Client: The target is beta-lactamase from Campylobacter sputorum, possibly one domain of it, and the binder is a 75-residue minibinder.
Target sequence: MLKKLFLFILFFCFSFGEELEEYISKCNNGDAKACLEAGVFYDSKEKDIIKRRELQKPLFQKGCDLGNGMSCLNLHSIYVFENKFIEALQYLKTGCENLNHPTSCQQLGLAYKMGDYGLNKDIKKAKFYYKKACKLGLQLSCNYAKEL
Starting binder sequence: MKYLYTLGAYLPDPDGKFLIIGVEKKGDKVILHAINEDTGEEKTVTKTLEELEKEAEELDDFNFKEAVEIIKNYF

In silico complex, binder last:
């Protein structure tokens, strides 16, 4: 059975044009999650990778500035794809250290384990960030911390 | 064993939005670790690269298509 990813708000169904305009409007009014949703909307709507990421960056940036950790993580991923590892690391740190975003902490732990983003490999810091992500509710990171 | 950072892509999953947060390979299998950040539910799926390529071809998700290409080149 072919299954497509449908972007539904749990209780609502939106038309394509009205949904994006609503998310952008809410984002501009300070709704951090709406910034995330507007940015993610382009994953299925803009095929050109350069244009898609240029449209997504300001939305994820605003979501991150408004305190949405997933927006910081998506922005980190865009910078990784662009080989801008200093910037990517900063958004990973923002998500983990400023916003207590568990997935950002897990990814920062991995960065210390591997010595990526210009970091020195540091197993003690890797374990620390995996434990932080674990305490924040990411069970995968509990297992990673034990493996170290 | 290699780990890959989050690719910013979601699993093609009917049960919700599961962000891929880790990728590793064991033999000819790709193991995808994912989380639904709305519910906190974690999921692990194991697929061949061929299965991932087929799913990428069938979806209207350009970000997932790119994630599969990165997985192909990383391992």
């Amino acid at each position: 059975m072919l299954k497509k990813l449908f972007l539904f708000i749990l209780f609502f169904c939106f038309s394509f044009g009205e949904e994006l305009e609503e998310y952008i409007s809410k984002c501009n009014n300070g709704d951090a999650k709406a910034c995330l949703e507007a940015g993610v909307f382009y994953d299925s709507k803009e095929k050109d990778i350069i244009k898609r990421r240029e449209l997504q960056k300001p939305l994820f940036q605003k979501g991150c500035d408004l305190g949405n950790g997933m927006s910081c993580l998506n922005l980190h991923s865009i910078y990784v794809f662009e080989n801008k590892f200093i910037e990517a690391l900063q958004y990973l740190k923002t998500g983990c250290e400023n916003l207590n975003h568990p997935t950002s902490c897990q990814q920062l732990g991995l960065a210390y384990k591997m010595g990526d983003y210009g970091l020195n490999k540091d197993i003690k810091k890797a374990k620390f960030y995996y434990k932080k992500a674990c305490k924040l509710g990411l069970q995968l990171s509990c297992n990673y911390a034990k493996e170290l | 064993m290699k780990y890959l950072y989050t690719l910013g892509a979601y699993l093609p999953d009917p049960d919700g939005k599961f962000l891929i947060i880790g990728v590793e390979k064991k033999g000819d299998k790709v193991i995808l670790h994912a989380i639904n950040e709305d519910t906190g539910e974690e999921k692990t799926v194991t697929k061949t690269l061929e299965e991932l390529e087929k799913e990428a071809e069938e979806l209207d998700d350009f970000n997932f298509k790119e994630a599969v290409e990165i997985i192909k080149n990383y391992f």
All structures and outcomes here are computed predictions; no assay has measured binding. How would phenylalanine 62 to tyrosine, in the binder's second helix, change the interaction with the target?

Consultant: It likely wouldn't change it; the prediction is about level, and the starting design remains the current lead. Phe62 packs against target Ser44, Glu46 and Lys47, while its backbone hydrogen-bonds with the backbone of Asp43. Tyr62 keeps all of that. The likely reason is that one aromatic ring replaces another.

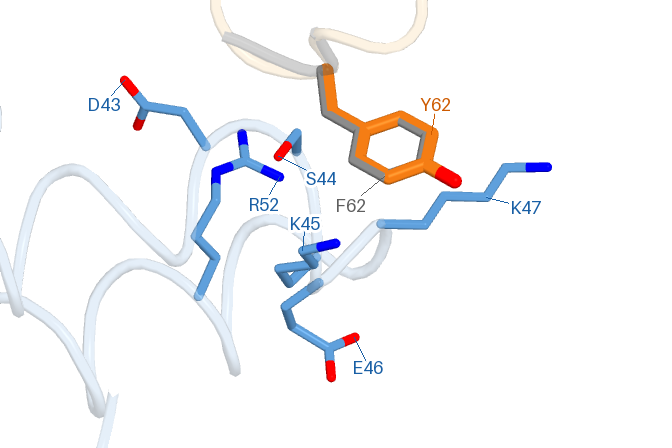
Binder phenylalanine 62 to tyrosine near target Asp43, Ser44, Lys45, Glu46, Lys47 and Arg52, with the old side chain gray, the new one orange and the target blue. In every panel, a dashed line is a polar contact in that particular model; the text goes by what most predictions agree on, which may be fewer bonds.

Client: Can you tell me, please, whether binding to the target gets worse or better with glutamate 42 to proline plus phenylalanine 62 to aspartate?

Consultant: Far worse, by prediction, so neither change is kept. In the lead, Glu42 on the third strand packs on target Leu138 and Gln139, and its side chain hydrogen-bonds to the backbone of Gln139 and Leu140. Proline cannot offer that charged, hydrogen-bonding side chain, and aspartate removes the ring at 62. The model gives no reliable placement for this candidate, so its contacts can't be read, nor the blame divided.

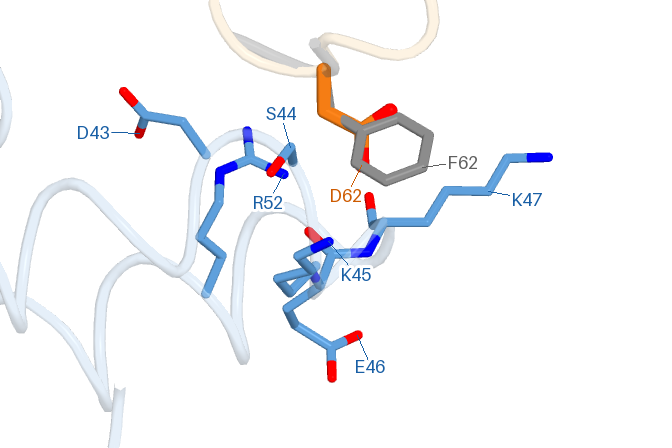
Binder phenylalanine 62 to aspartate, laid onto the earlier design's pose, near target Asp43, Ser44, Lys45, Glu46, Lys47 and Arg52.

Client: Give me a call on lysine 17 to arginine, in a binder loop: keep, cut, or indifferent?

Consultant: Keep; predicted binding improves, and Arg17 joins the current lead. Both side chains form a salt bridge with target Glu37. Arginine also brings its positive charge near target Lys33, and binder Tyr5 loses a hydrogen bond to the backbone of Ala111. The contacts therefore don't explain the gain.

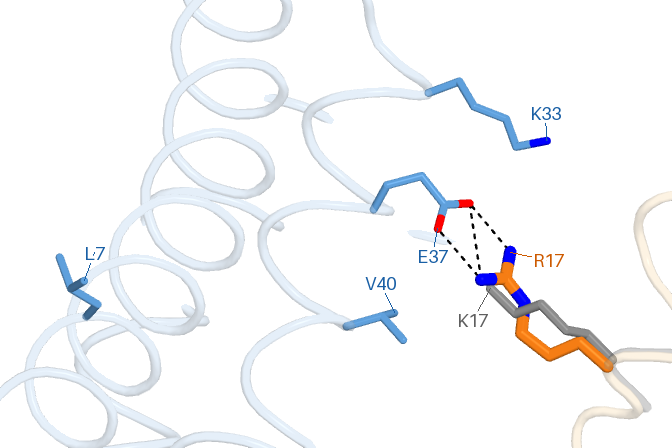
Binder lysine 17 to arginine near target Leu7, Lys33, Glu37 and Val40.

Client: Could you please describe how leucine 19 to methionine, on the first strand, fares against the target compared with the current lead?

Consultant: About equally, according to the model, so leucine stays. Leu19 packs on target Met70, and so does Met19. Binder Glu37 gains packing on target His101, without a visible benefit. Swapping one nonpolar side chain for another probably preserves what matters here.

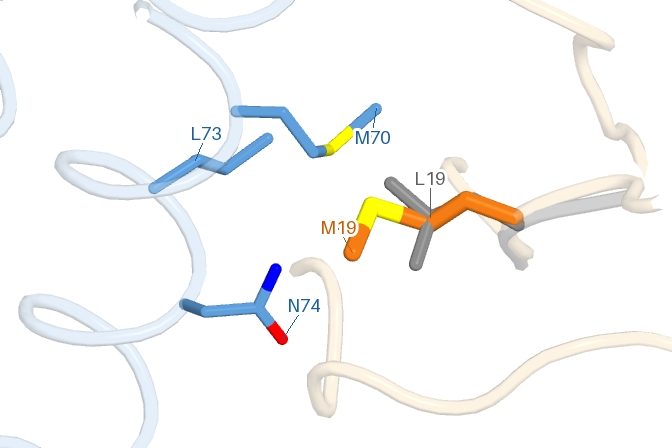
Binder leucine 19 to methionine near target Met70, Leu73 and Asn74.

Client: I was wondering whether you might tell me if glycine 22 to aspartate, on the first strand, together with phenylalanine 62 to tyrosine, makes this a weaker binder of the target.

Consultant: Not weaker; stronger, by prediction, and both changes enter the lead. Gly22 has no steady target contact, whereas Asp22 packs on target Tyr144 and hydrogen-bonds to it. Tyr62 repeats the contacts of Phe62 and was about neutral when tried alone on the starting design. That points to Asp22 as the likelier source of the gain, though it isn't tested alone.

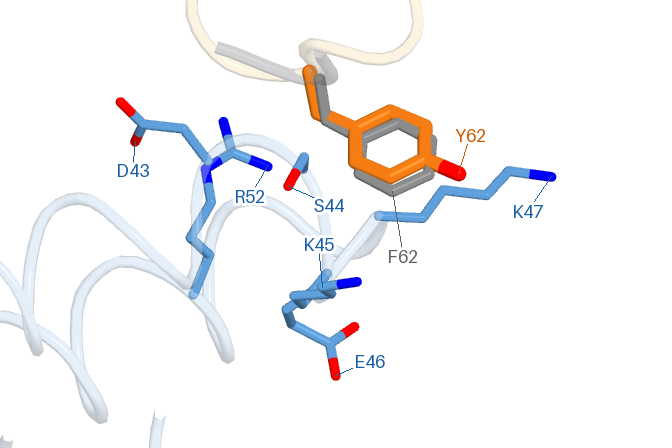
Binder phenylalanine 62 to tyrosine near target Asp43, Ser44, Lys45, Glu46, Lys47 and Arg52.

Client: Does tyrosine 3 to aspartate, in a loop, with glutamate 42 to aspartate, reduce the binder's affinity for the target?

Consultant: Yes, predicted affinity decreases, and the lead is unchanged. Tyr3 only grazes target Asp116, and Asp3 has no steady contact. Asp42 keeps the negative charge but has a shorter side chain; it merely brushes Gln139 and Leu140, and Glu42's hydrogen bonds to their backbone are gone. Binder Ile35 newly packs on Leu138, which doesn't make up for it. The shorter reach at 42 may matter most, but the pair leaves that open.

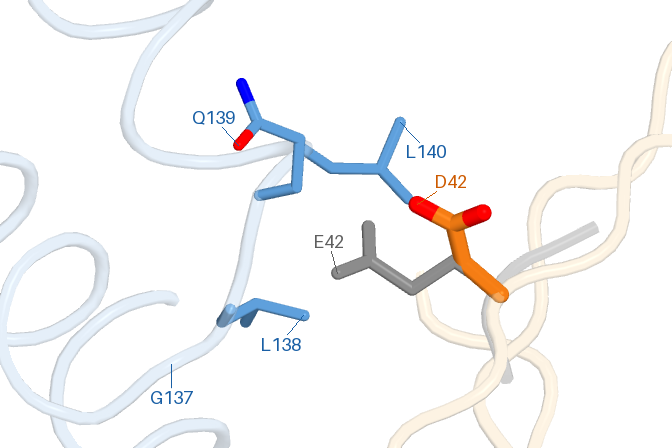
Binder glutamate 42 to aspartate near target Gly137, Leu138, Gln139 and Leu140.

Client: How would arginine 17 to isoleucine plus aspartate 22 to asparagine change the interaction with the target?

Consultant: It would weaken it, the model predicts, so Arg17 and Asp22 stay. Ile17 has no charge to pair with target Glu37 and makes no steady contact. Asn22 gives up Tyr144 for a hydrogen bond to target Gln106. Losing the salt bridge is a plausible cause, but this candidate can't separate the two changes.

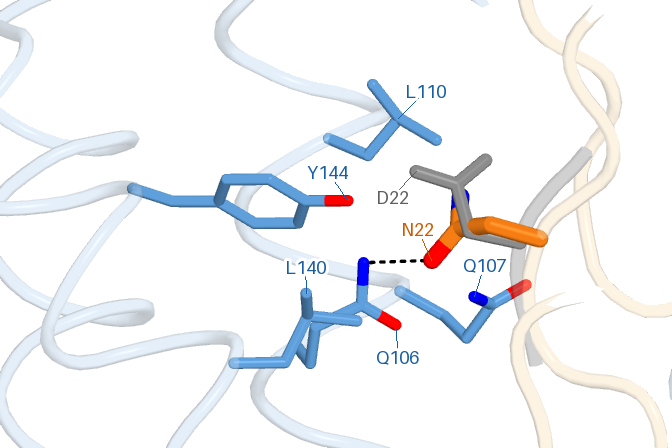
Binder aspartate 22 to asparagine near target Gln106, Gln107, Leu110, Leu140 and Tyr144.

Client: Can you tell me, please, whether binding gets worse or better with glutamate 42 to serine alone?

Consultant: Worse, most likely, so Glu42 stays. Ser42 just touches target Leu140, losing the packing on Leu138 and Gln139 and the hydrogen bonds to the backbone of Gln139 and Leu140. Ile35 again picks up Leu138. Serine is polar but small and uncharged, probably too short to replace glutamate. Here the loss belongs to position 42 alone.

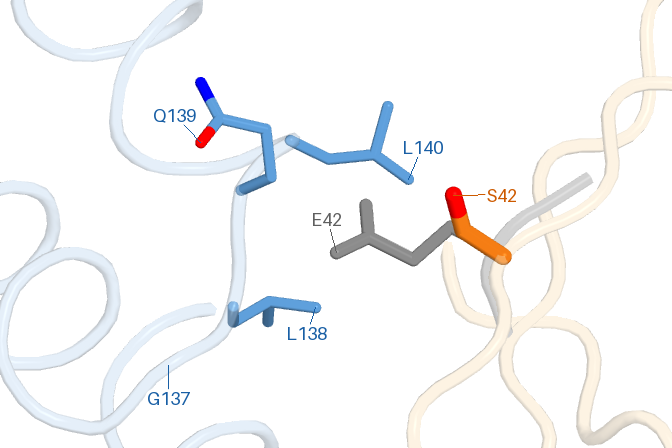
Binder glutamate 42 to serine near target Gly137, Leu138, Gln139 and Leu140.

Client: Give me a call on arginine 17 to glycine: keep, cut, or indifferent?

Consultant: Cut; predicted binding worsens. Glycine has no side chain, so the salt bridge with target Glu37 disappears. Binder Tyr5 also loses packing on Ala111 and Asp116, and Ile70 on Phe81. New contacts from binder Thr6, Glu37 and Asn63 don't compensate. As the only change, this supports a useful role for the positive charge at 17.

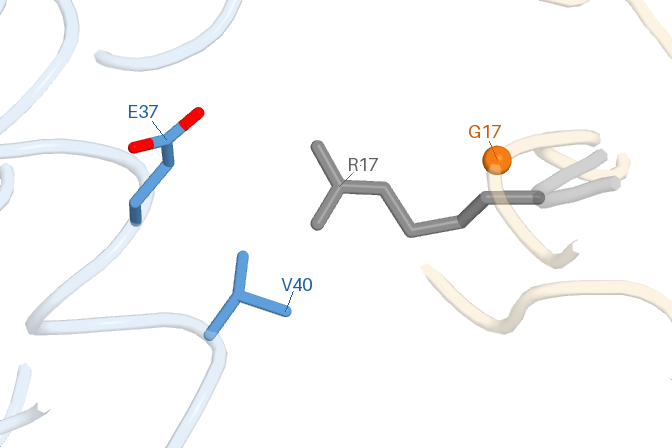
Binder arginine 17 to glycine near target Glu37 and Val40.

Client: Could you please describe how glycine 8 to leucine, in a loop, with leucine 19 to valine, fares compared with the current lead?

Consultant: It fares better in the prediction, and both changes are carried forward. Gly8 only skims target Asn74 and Ser77; Leu8 packs on Met70, Leu73 and Asn74. Val19 still packs on Met70. The added nonpolar surface at 8 is a reasonable explanation, though the two changes aren't separated. The gain comes despite losing Ile21's backbone hydrogen bond to Gln107 and Ile70's packing on Phe81.

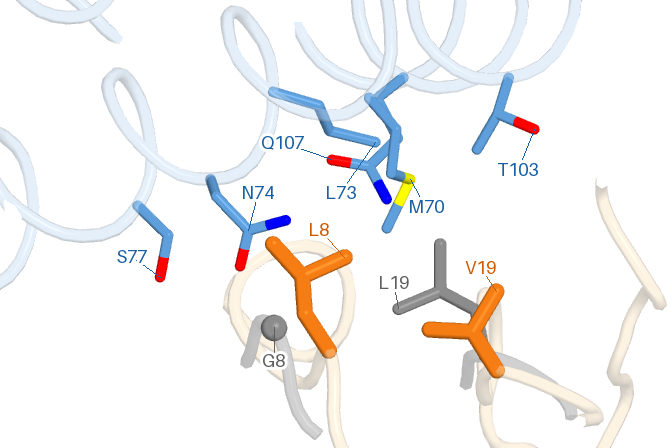
Binder glycine 8 to leucine and leucine 19 to valine near target Met70, Leu73, Asn74, Ser77, Thr103 and Gln107.

Client: I was wondering whether you might tell me if isoleucine 21 to lysine, on the first strand, plus aspartate 61 to serine, in a loop, makes this a weaker binder.

Consultant: Yes, a far weaker one by prediction, and the lead stands. Ile21 packs on target Thr103, Leu138 and Leu140, a largely nonpolar spot where lysine's charge is probably unwelcome. Asp61 sits near the like-charged target Asp43, so removing it might have looked harmless. With no trustworthy pose for the pair, neither the new contacts nor each change's share is known.

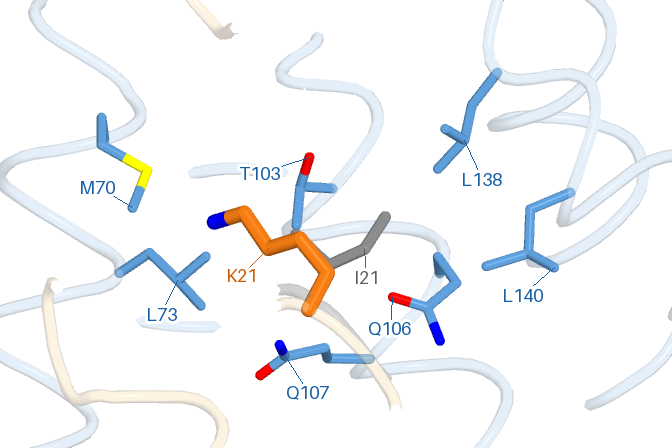
Binder isoleucine 21 to lysine, laid onto the earlier design's pose, near target Met70, Leu73, Thr103, Gln106, Gln107, Leu138 and Leu140.

Client: Does asparagine 63 to leucine, in the second helix, reduce the binder's affinity for the target?

Consultant: Yes, affinity is predicted to decrease, so asparagine stays. Both side chains pack on target Asp43, but leucine puts a nonpolar group beside an acid, a likely poorer match. Tyr5 also loses its packing on Gln107, while Ile21 regains a backbone hydrogen bond to that residue.

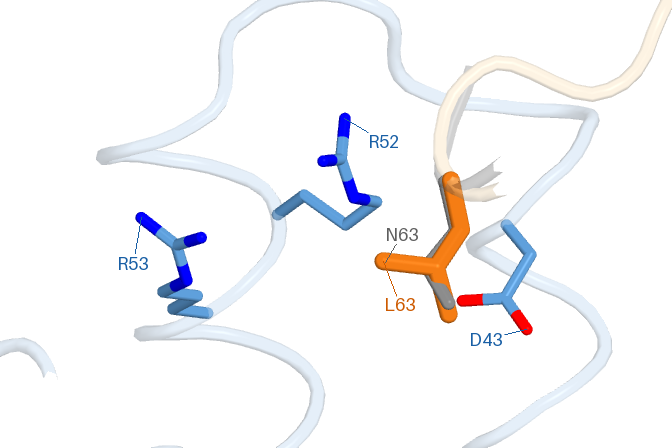
Binder asparagine 63 to leucine near target Asp43, Arg52 and Arg53.

Client: How would glutamate 37 to isoleucine, in a loop, with glutamate 42 to leucine, change the interaction?

Consultant: It would weaken it greatly, by prediction; both glutamates stay. Binder Glu37 packs on target Met70 and His101 and hydrogen-bonds to His101 and Thr103. Ile37 makes only slight contact with Lys33, Leu36 and Met70. Leu42 packs on Leu140 but loses the hydrogen bonds to the backbone of Gln139 and Leu140. Nonpolar side chains can't replace those polar contacts, though each change's share is unknown.

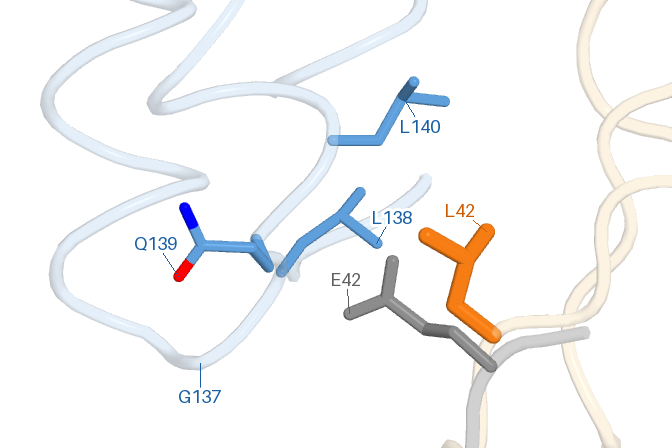
Binder glutamate 42 to leucine near target Gly137, Leu138, Gln139 and Leu140.

Client: Can you tell me, please, whether binding gets worse or better with aspartate 60 to leucine, in a loop?

Consultant: Most likely neither, so the lead keeps aspartate. Asp60 and Leu60 both make only marginal contact with target Ser44. Thr6 loses its packing on Val80, with no clear predicted cost. Position 60 probably sits too far out for its polarity to count.

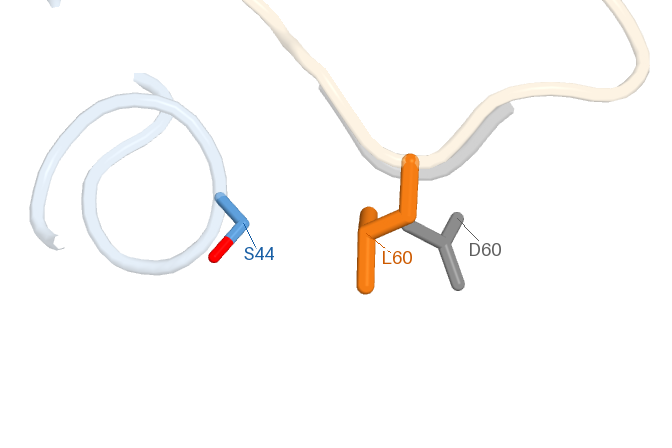
Binder aspartate 60 to leucine near target Ser44.

Client: Give me a call on aspartate 38 to tyrosine, in a loop: keep, cut, or indifferent?

Consultant: Cut; binding is predicted to worsen. Asp38 forms a salt bridge with target Lys33. Tyr38 packs on that lysine and hydrogen-bonds to target Glu37, but it lacks the negative charge, which is the likely loss. New hydrogen bonds from Ile21's backbone to Gln107 and from Asn63 to Arg53 don't rescue it.

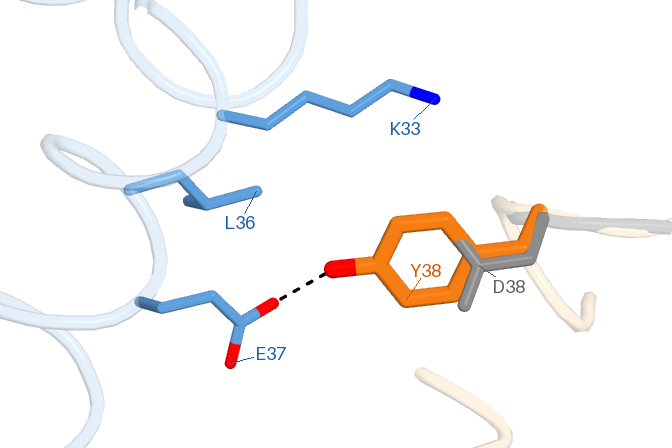
Binder aspartate 38 to tyrosine near target Lys33, Leu36 and Glu37.

Client: Could you please describe how threonine 6 to isoleucine, in a loop, with arginine 17 to lysine, fares against the current lead?

Consultant: About equally, in the model, so neither change is adopted. Thr6 packs on target Val80 and its backbone hydrogen-bonds to Ser77; Ile6 has no steady contact. Lys17 keeps the salt bridge with Glu37, and Ile21's backbone regains Gln107. Retaining the positive charge at 17 may help hold the result level, but the two effects can't be separated.

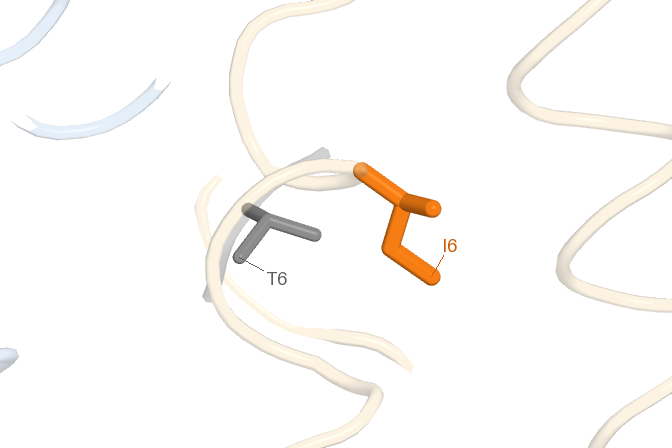
Binder threonine 6 to isoleucine, with the old binder laid onto the new pose and no target residue close enough to be drawn.

Client: I was wondering whether you might tell me if leucine 59 to serine, in a loop, makes this a weaker binder.

Consultant: Not weaker; stronger, by prediction, and Ser59 joins the lead. Neither side chain has a steady target contact. Elsewhere, Tyr3 gains packing on Phe85 and Asp116, and Ile21's backbone hydrogen-bonds to Gln107, while Thr6 loses Val80. How a change at 59 would bring this about isn't clear from the contacts.

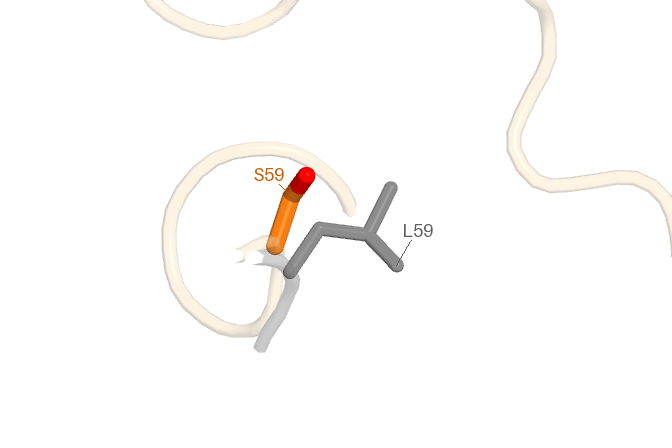
Binder leucine 59 to serine, with no target residue close enough to be drawn.

Client: Which design ends up as the overall best?

Consultant: The last lead, which carries Leu8, Arg17, Val19, Asp22, Ser59 and Tyr62. It is predicted to be far better than the starting design, with a confidently modelled interface.
Final binder sequence: MKYLYTLLAYLPDPDGRFVIIDVEKKGDKVILHAINEDTGEEKTVTKTLEELEKEAEESDDYNFKEAVEIIKNYF

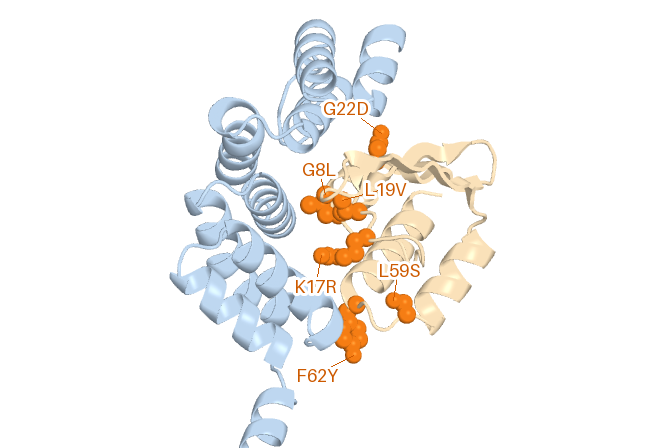
The whole final complex, with the target pale blue, the binder pale orange and the side chains that differ from the start shown as orange spheres.

Client: So what does this target want from a binder?

Consultant: The predictions favor matching charge where the target is charged. Keep a positive side chain at 17 for target Glu37: glycine alone is worse, and lysine, tried with another change, holds level. Keep aspartate at 38 for Lys33.

Glutamate at 42 is the best supported choice. Serine alone is worse, and aspartate, leucine and proline all appear in losing pairs. It needs both reach and polarity to hold the backbone of Gln139 and Leu140. Glutamate at 37 looks valuable for His101 and Thr103, though it is tested only alongside a change at 42.

Around Met70 and Leu73, nonpolar side chains suit: leucine at 8, probably, and leucine, methionine or valine at 19. Isoleucine at 21 fits the patch by Leu138 and Leu140; avoid a charge there, with the caution that lysine is tested only in a pair.

Keep an aromatic ring at 62, where phenylalanine and tyrosine look interchangeable, and a polar asparagine at 63 beside Asp43. Aspartate at 22 probably helps by reaching Tyr144. Serine at 59 is favored too, for reasons the contacts don't show, while position 60 seems to matter little.